The most distinctive residue at this site was a glycine, tucked between valines in a loop of the target, UPF0235 protein KC929_02990 from a Patescibacteria bacterium. All structures and binding effects here were model predictions, not experimental findings.

Target sequence: MENKIRIAVRVQPNARVNRVEKVGVVSYRVMTTASPEAGKANQAVIKLLAKHLGVAASLITLISGGNARDKVFQIQT

Starting minibinder: SDEYKRELFKFFIDVLENLAGSDVGIDDSFFNALKDFSLEEFLEVKASQIYNVLKEKGKEPKRKEYVFKIGDEIVIVRISNGKVEIRIRQ

Folding the sequences together gives this model.
Amino acid sequence: MENKIRIAVRVQPNARVNRVEKVGVVSYRVMTTASPEAGKANQAVIKLLAKHLGVAASLITLISGGNARDKVFQIQT
Amino acid sequence: SDEYKRELFKFFIDVLENLAGSDVGIDDSFFNALKDFSLEEFLEVKASQIYNVLKEKGKEPKRKEYVFKIGDEIVIVRISNGKVEIRIRQ
Repeated sequence: MENKIRIAVRVQPNARVNRVEKVGVVSYRVMTTASPEAGKANQAVIKLLAKHLGVAASLITLISGGNARDKVFQIQT
Repeated sequence: SDEYKRELFKFFIDVLENLAGSDVGIDDSFFNALKDFSLEEFLEVKASQIYNVLKEKGKEPKRKEYVFKIGDEIVIVRISNGKVEIRIRQ
């Protein structure tokens, strides 16, 4: 496959706003209004990251941290 | 080298956990997901996690720069305008 990159994401669920903040070169903080249930929060985070990065959501996969606030996502570029 | 990452990680966590408390933790699956990261990227991730926990607690670090000596290397962590930057020097 093509190029793939990984990013580390700290997720804050049940937030008042949806927001993505780039904290470093490979580090992001994501606030989401979605509930902390892993399936719901993970999908919401993928959508927010996709919009922020300008990539299709289908190119973003969760690699680690399904039930944790500290997650790793892979982005196919 | 990449084997060096876990030793630097433990040392780094010890220092910064005093600032953040015990809310920062990383398991082996997280390490494995970042195995291809450079040392700088890896340290950036860890510093960012701790910074984010402090921010959630309203305890943003008062210092803008933290300096650690690990082996023969000096690790500098800069925090400015909500961003975390790592520099490593011999």

The binder's second and third helices lay against that loop (V23 to V26) and nearby strands. Each round mutated the incumbent, meaning the best binder so far.

## Round 1: positions 30 and 44

F to Y at position 30 with E to Q at 44 was flagged as probably looser than the incumbent. Binder Y30 kept the packing against target D70, K71 and V72, adding a backbone hydrogen bond to S64. On helix 3, E44 had packed against G24 and V25 and hydrogen-bonded to S27 and the V25 to S27 backbone. Q44 only grazed V25, suggesting that the loop preferred a carboxylate.

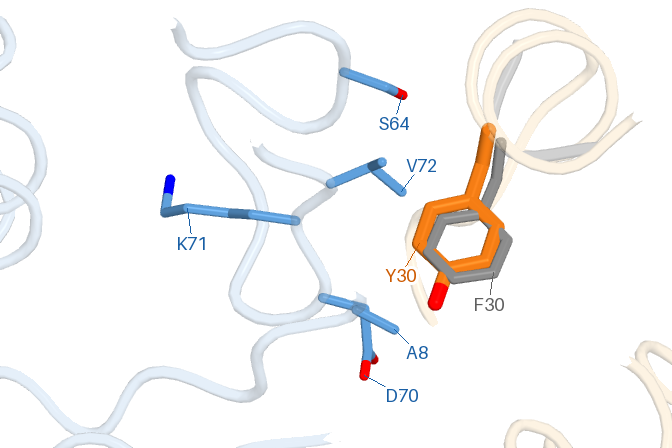
F to Y at 30 near target S64, D70, K71 and V72, with the old side chain gray, the new orange and target residues blue. These views use one predicted model apiece and draw its polar contacts as dashes; the text goes by what most predictions agree on, which may be fewer bonds.

## Round 2: positions 37, 44 and 52

With F to A at position 37, E to N at 44 and N to L at 52, predicted affinity fell sharply. No reliable pose emerged. Alanine removed a loop ring that had covered target R6 and V26, asparagine removed the acid, and leucine replaced a polar neighbor of target R10.

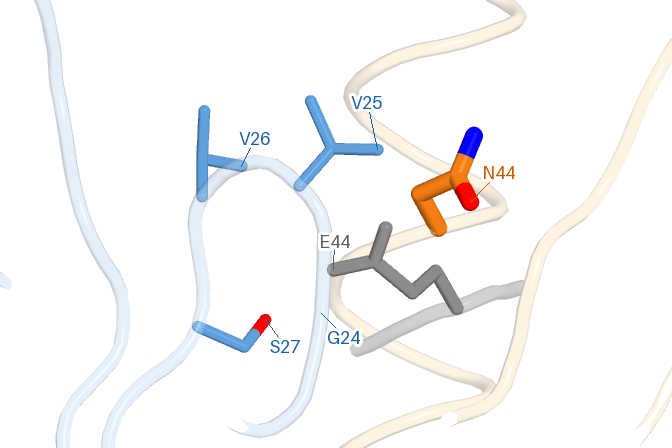
E to N at 44 beside target G24 to S27.

## Round 3: positions 30, 44 and 52

Incorporating F to S at position 30, E to P at 44 and N to R at 52 greatly reduced modelled affinity. The binder could not be placed confidently. Plausibly, serine left target V72 less covered, proline strained helix 3, and arginine repelled target R10.

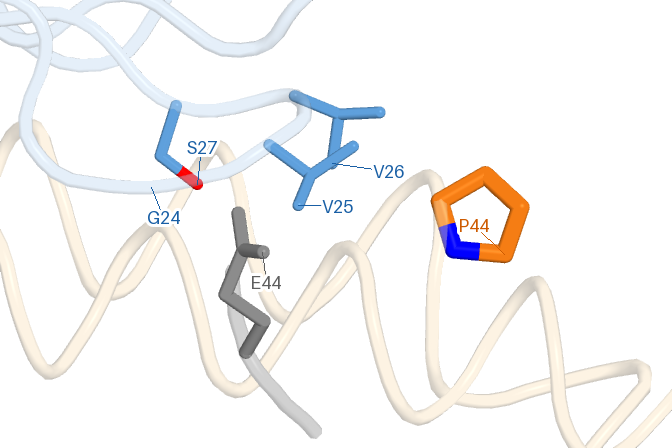
E to P at 44, overlaid on the earlier pose beside target G24 to S27.

## Round 4: positions 29, 55 and 84

S to Y at position 29, K to E at 55 and V to L at 84 came out as probably far looser. Binder E55 turned a like-charge encounter with target R29 into a salt bridge, but Y29 lost serine's hydrogen bond to target S64. Position 84 had no steady contact either way. An attractive new charge pair evidently could not carry the set.

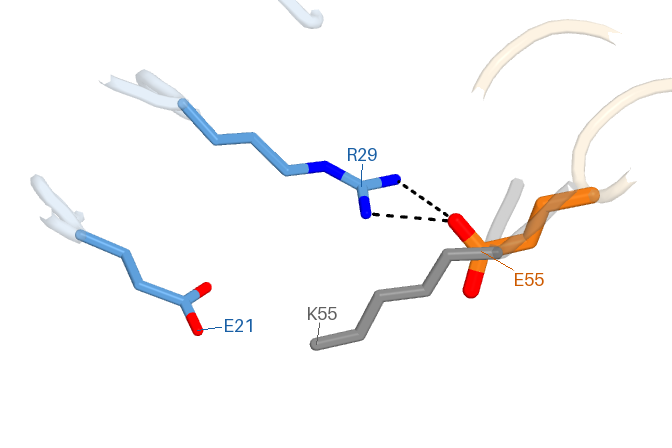
K to E at 55 near target E21 and R29.

## Round 5: positions 30, 37 and 48

After F to E at position 30, F to M at 37 and S to F at 48, predicted affinity held, so the incumbent stayed. Binder E30 gave up the ring's packing and merely brushed target S64, while M37 still covered R6 and V26. F48 traded a hydrogen bond to S27 for packing against R10, V23 and R29. Elsewhere, binder N32, A33 and K83 gained contacts, and K55 stopped packing against R29. Gains and losses may have cancelled.

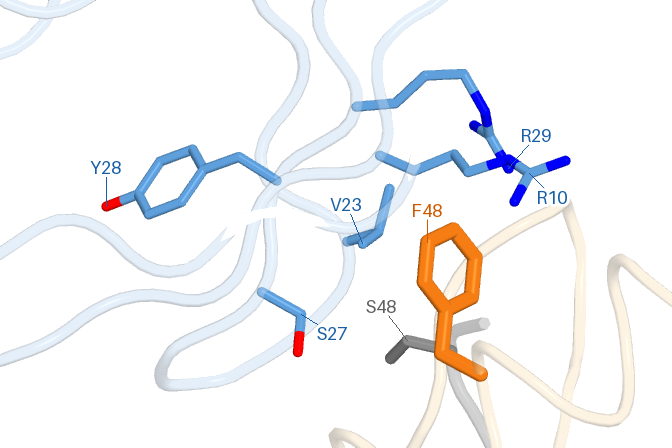
S to F at 48 among target R10, V23, S27 and R29.

## Round 6: positions 37 and 56

Introducing F to Y at position 37 and E to Y at 56 cut expected affinity steeply. No dependable pose remained. Binder E56 had formed salt bridges with target R10 and R69, which tyrosine could not replace, and the added hydroxyl at 37 may also have fitted poorly.

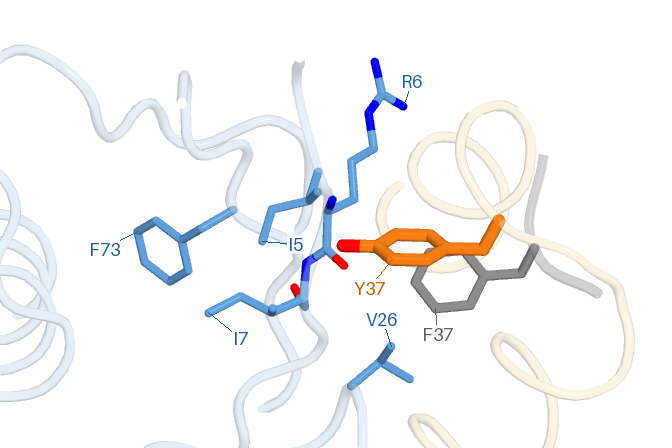
F to Y at 37, overlaid on the earlier pose near target R6 and V26.

## Round 7: positions 33 and 83

A to Q at position 33 with K to I at 83 was marked as probably much weaker. Its placement was uncertain. Binder A33 had sat against target V72 with a backbone hydrogen bond to R6, perhaps leaving no room for glutamine. K83, on a strand, had made no steady contact.

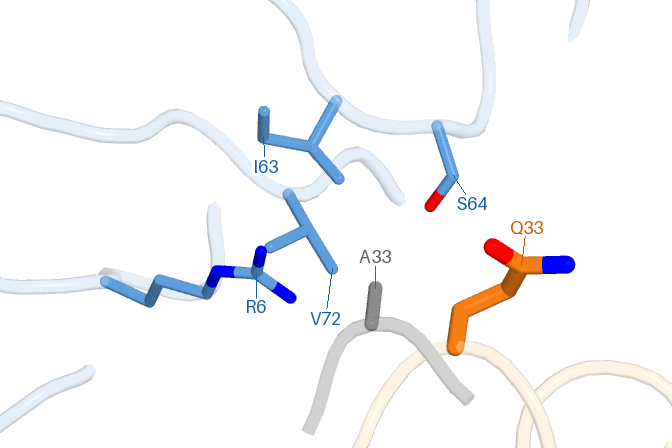
A to Q at 33 near target R6 and V72.

## Round 8: positions 41 and 44

As a result of E to D at position 41 and E to N at 44, computed affinity dropped heavily. The pose became unreliable. A shorter residue at 41 may have lost its reach to target V26, while asparagine offered the loop's backbone NH groups a weaker acceptor.

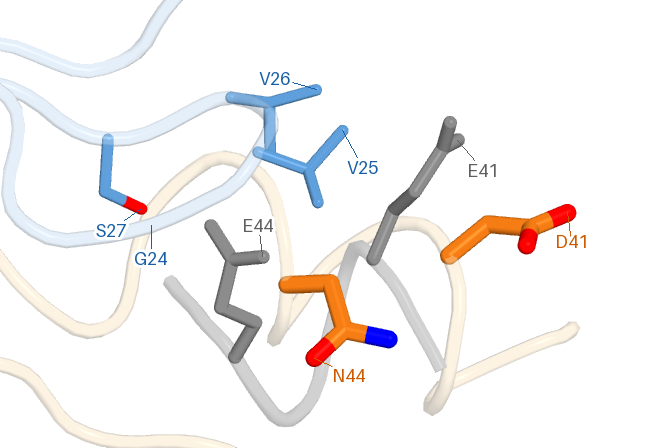
E to N at 44 and E to D at 41, overlaid on the earlier pose by target G24 to S27.

## Round 9: positions 49 and 55

Incorporating Q to R at position 49 and K to R at 55 greatly lowered predicted affinity. No convincing complex formed. Binder Q49 had rested on target D70, and K55 on R29. Additional positive charge may have suited this arginine-rich face poorly, despite D70.

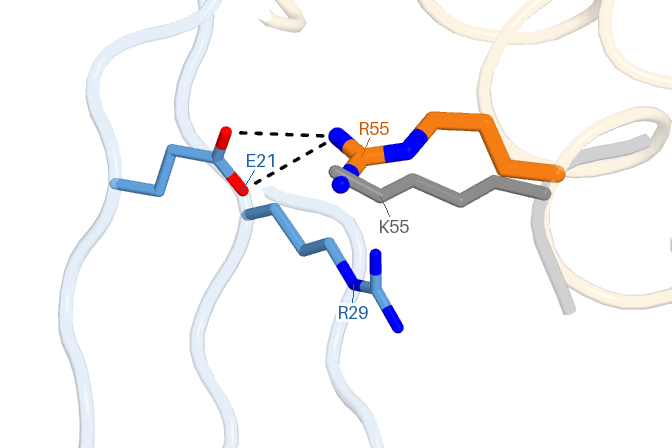
K to R at 55 near target E21 and R29.

## Round 10: positions 44 and 49

E to S at position 44 with Q to S at 49 was flagged as probably far looser. The model settled on no pose. Serine was likely too small to reproduce either the acid's hydrogen bonds or glutamine's packing against target D70.

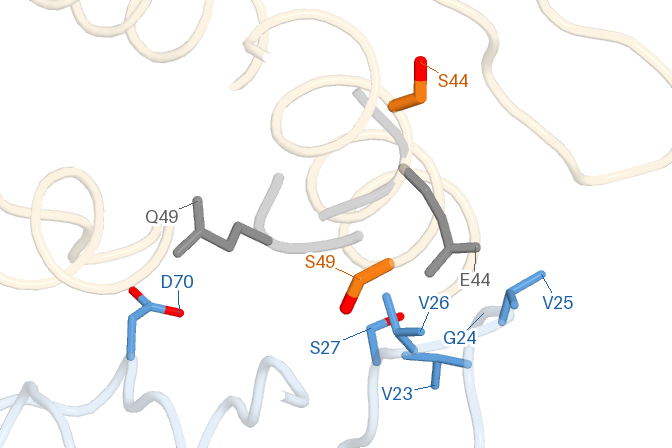
E to S at 44 and Q to S at 49, with target V23 to S27 and D70.

## Round 11: positions 30, 41 and 44

Following F to R at position 30, E to L at 41 and E to T at 44, modelled affinity plunged. Without a trustworthy pose, the causes were inseparable: arginine brought positive charge near target K71, and both acids beside the valine loop were gone.

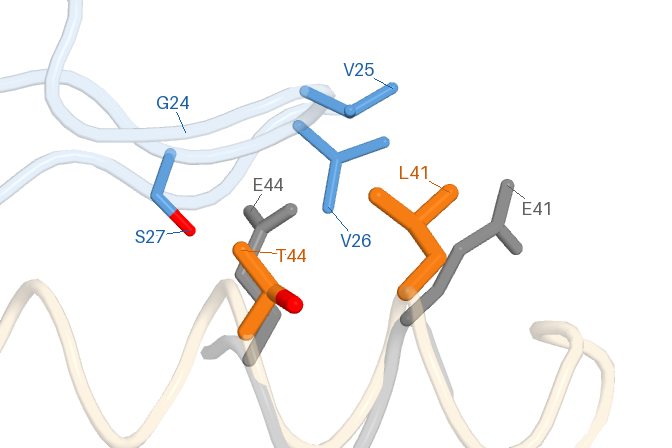
E to T at 44 and E to L at 41, overlaid on the earlier pose by target G24 to S27.

## Round 12: positions 44 and 45

Combining E to N at position 44 with V to A at 45 reduced expected affinity severely. Docking was again uncertain. Besides losing the acid, the binder lost the valine methyls that had presumably supplied its packing against target A8.

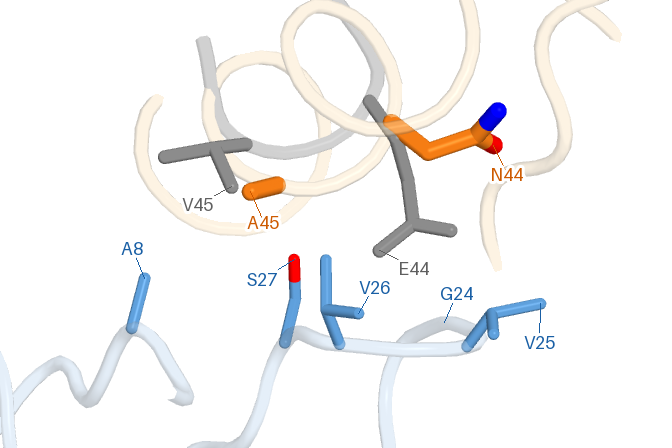
E to N at 44 and V to A at 45, overlaid on the earlier pose near target A8 and G24 to S27.

## Round 13: positions 5, 44 and 59

K to R at position 5, E to D at 44 and K to L at 59 registered as probably tighter, and became the incumbent. Binder D44 kept the loop packing and hydrogen bonds, except the one to S27's backbone. Binder S29 gained a backbone hydrogen bond to target S64. A shorter carboxylate may have seated the binder better, although positions 5 and 59, neither in steady contact, could have contributed.

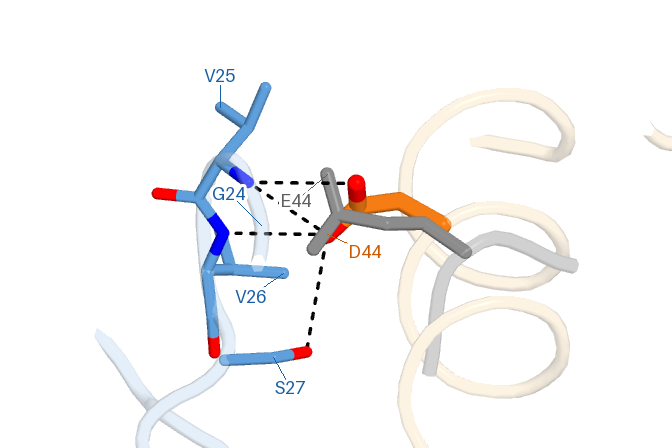
E to D at 44 beside target G24 to S27.

## Round 14: positions 29, 37 and 41

With S to V at position 29, F to M at 37 and E to L at 41, predicted affinity decreased drastically. No secure pose was found. Methionine had been accommodated in round 5, so suspicion fell more on losing the hydroxyl that bonded to target S64, or the glutamate beside V26.

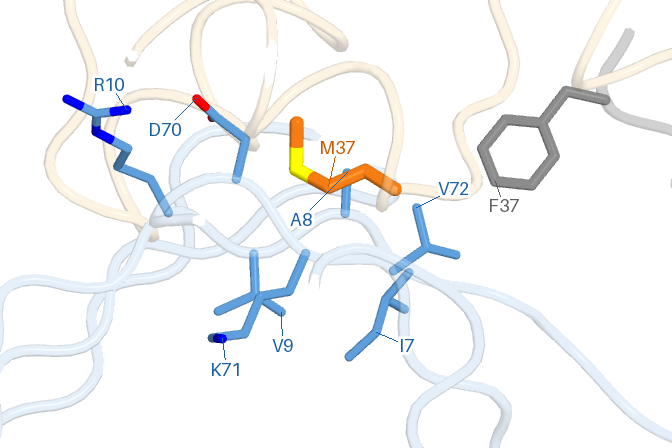
F to M at 37, overlaid on the earlier pose with target I7 to R10 and D70 to V72.

## Round 15: positions 29 and 56

Incorporating S to L at position 29 and E to R at 56 sharply reduced computed affinity. The binder's position became doubtful. Leucine had no hydroxyl for target S64, and arginine likely turned attraction to R10 and R69 into repulsion.

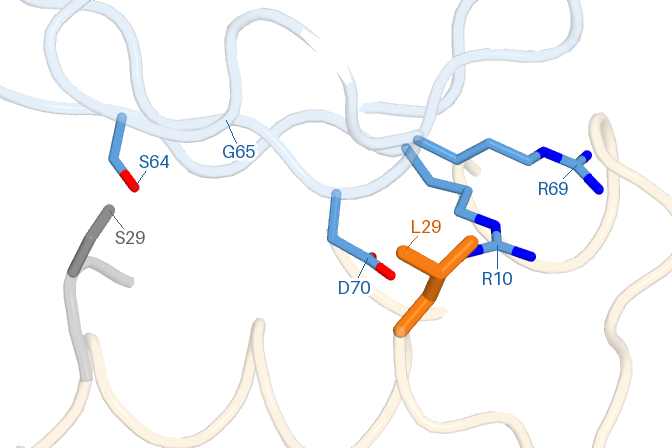
S to L at 29, overlaid on the earlier pose near target R10, S64 and R69.

## Round 16: positions 61 and 72

P to G at position 61 with D to G at 72 was flagged as probably tighter, and was carried forward. Both sat in binder loops without steady target contact before or after, so contacts did not explain the gain.

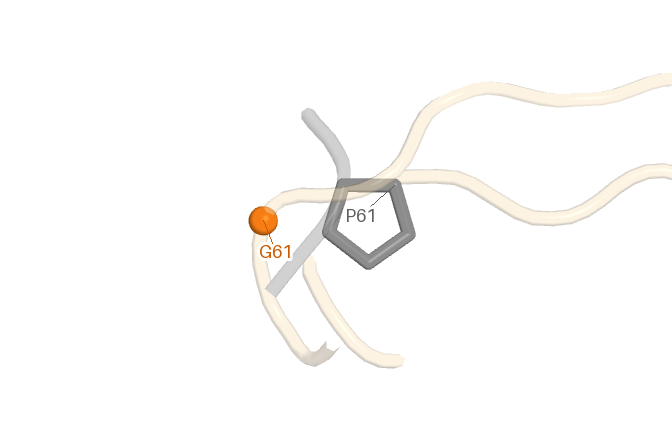
P to G at 61, with no target residue close enough to draw.

## Round 17: positions 37, 44 and 48

As a result of F to E at position 37, D to E at 44 and S to D at 48, predicted affinity fell steeply. No credible pose survived. Glutamate at 44 had docked in the starting design, so the likelier problems were charge against target V26 at 37, or a second acid near S27 at 48.

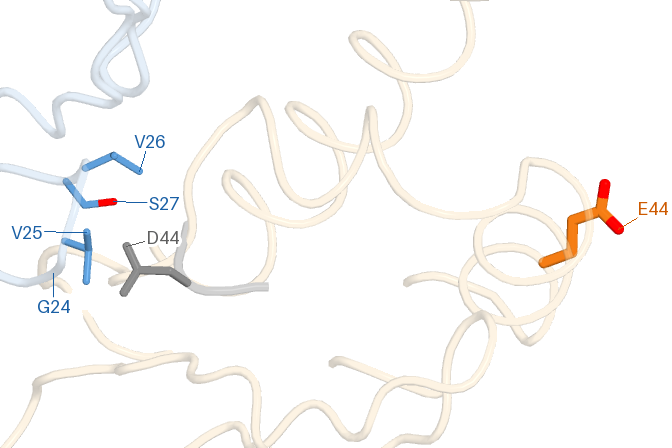
D to E at 44, overlaid on the earlier pose beside target G24 to S27.

## What the predictions favored

The best design came from round 16, carrying R5, D44, L59, G61 and G72, and had a confidently modelled interface.

Final sequence: SDEYRRELFKFFIDVLENLAGSDVGIDDSFFNALKDFSLEEFLDVKASQIYNVLKEKGLEGKRKEYVFKIGGEIVIVRISNGKVEIRIRQ

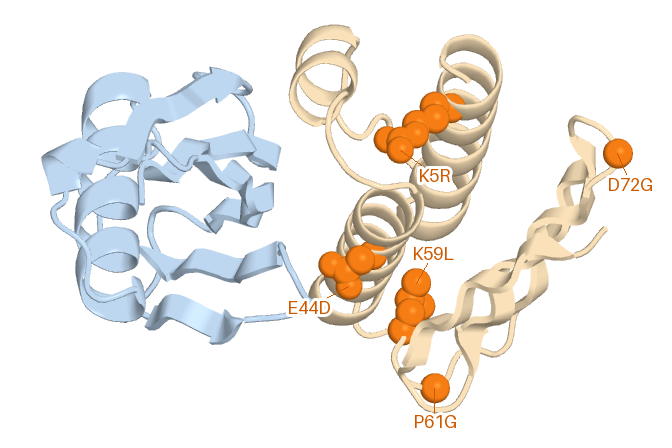
The final complex, with the target pale blue, the binder pale orange and mutated side chains as orange spheres.

The predictions favored a carboxylate at binder position 44, aspartate in the best design, to hydrogen-bond with the backbone of target V25 and V26. They also favored serine at 29 for S64 and glutamate at 56 for R10 and R69. Nonpolar packing came from binder F30, A33 and L34 on V72, F37 on R6 and V26, and V45 on A8, although one compensated combination tolerated changes at 30 and 37.

Since mutations always came in groups, the cautions were inferences: avoid neutral residues at 44, hydrophobic replacements at 29, bulk at 33, and added positive charge facing the target's arginines.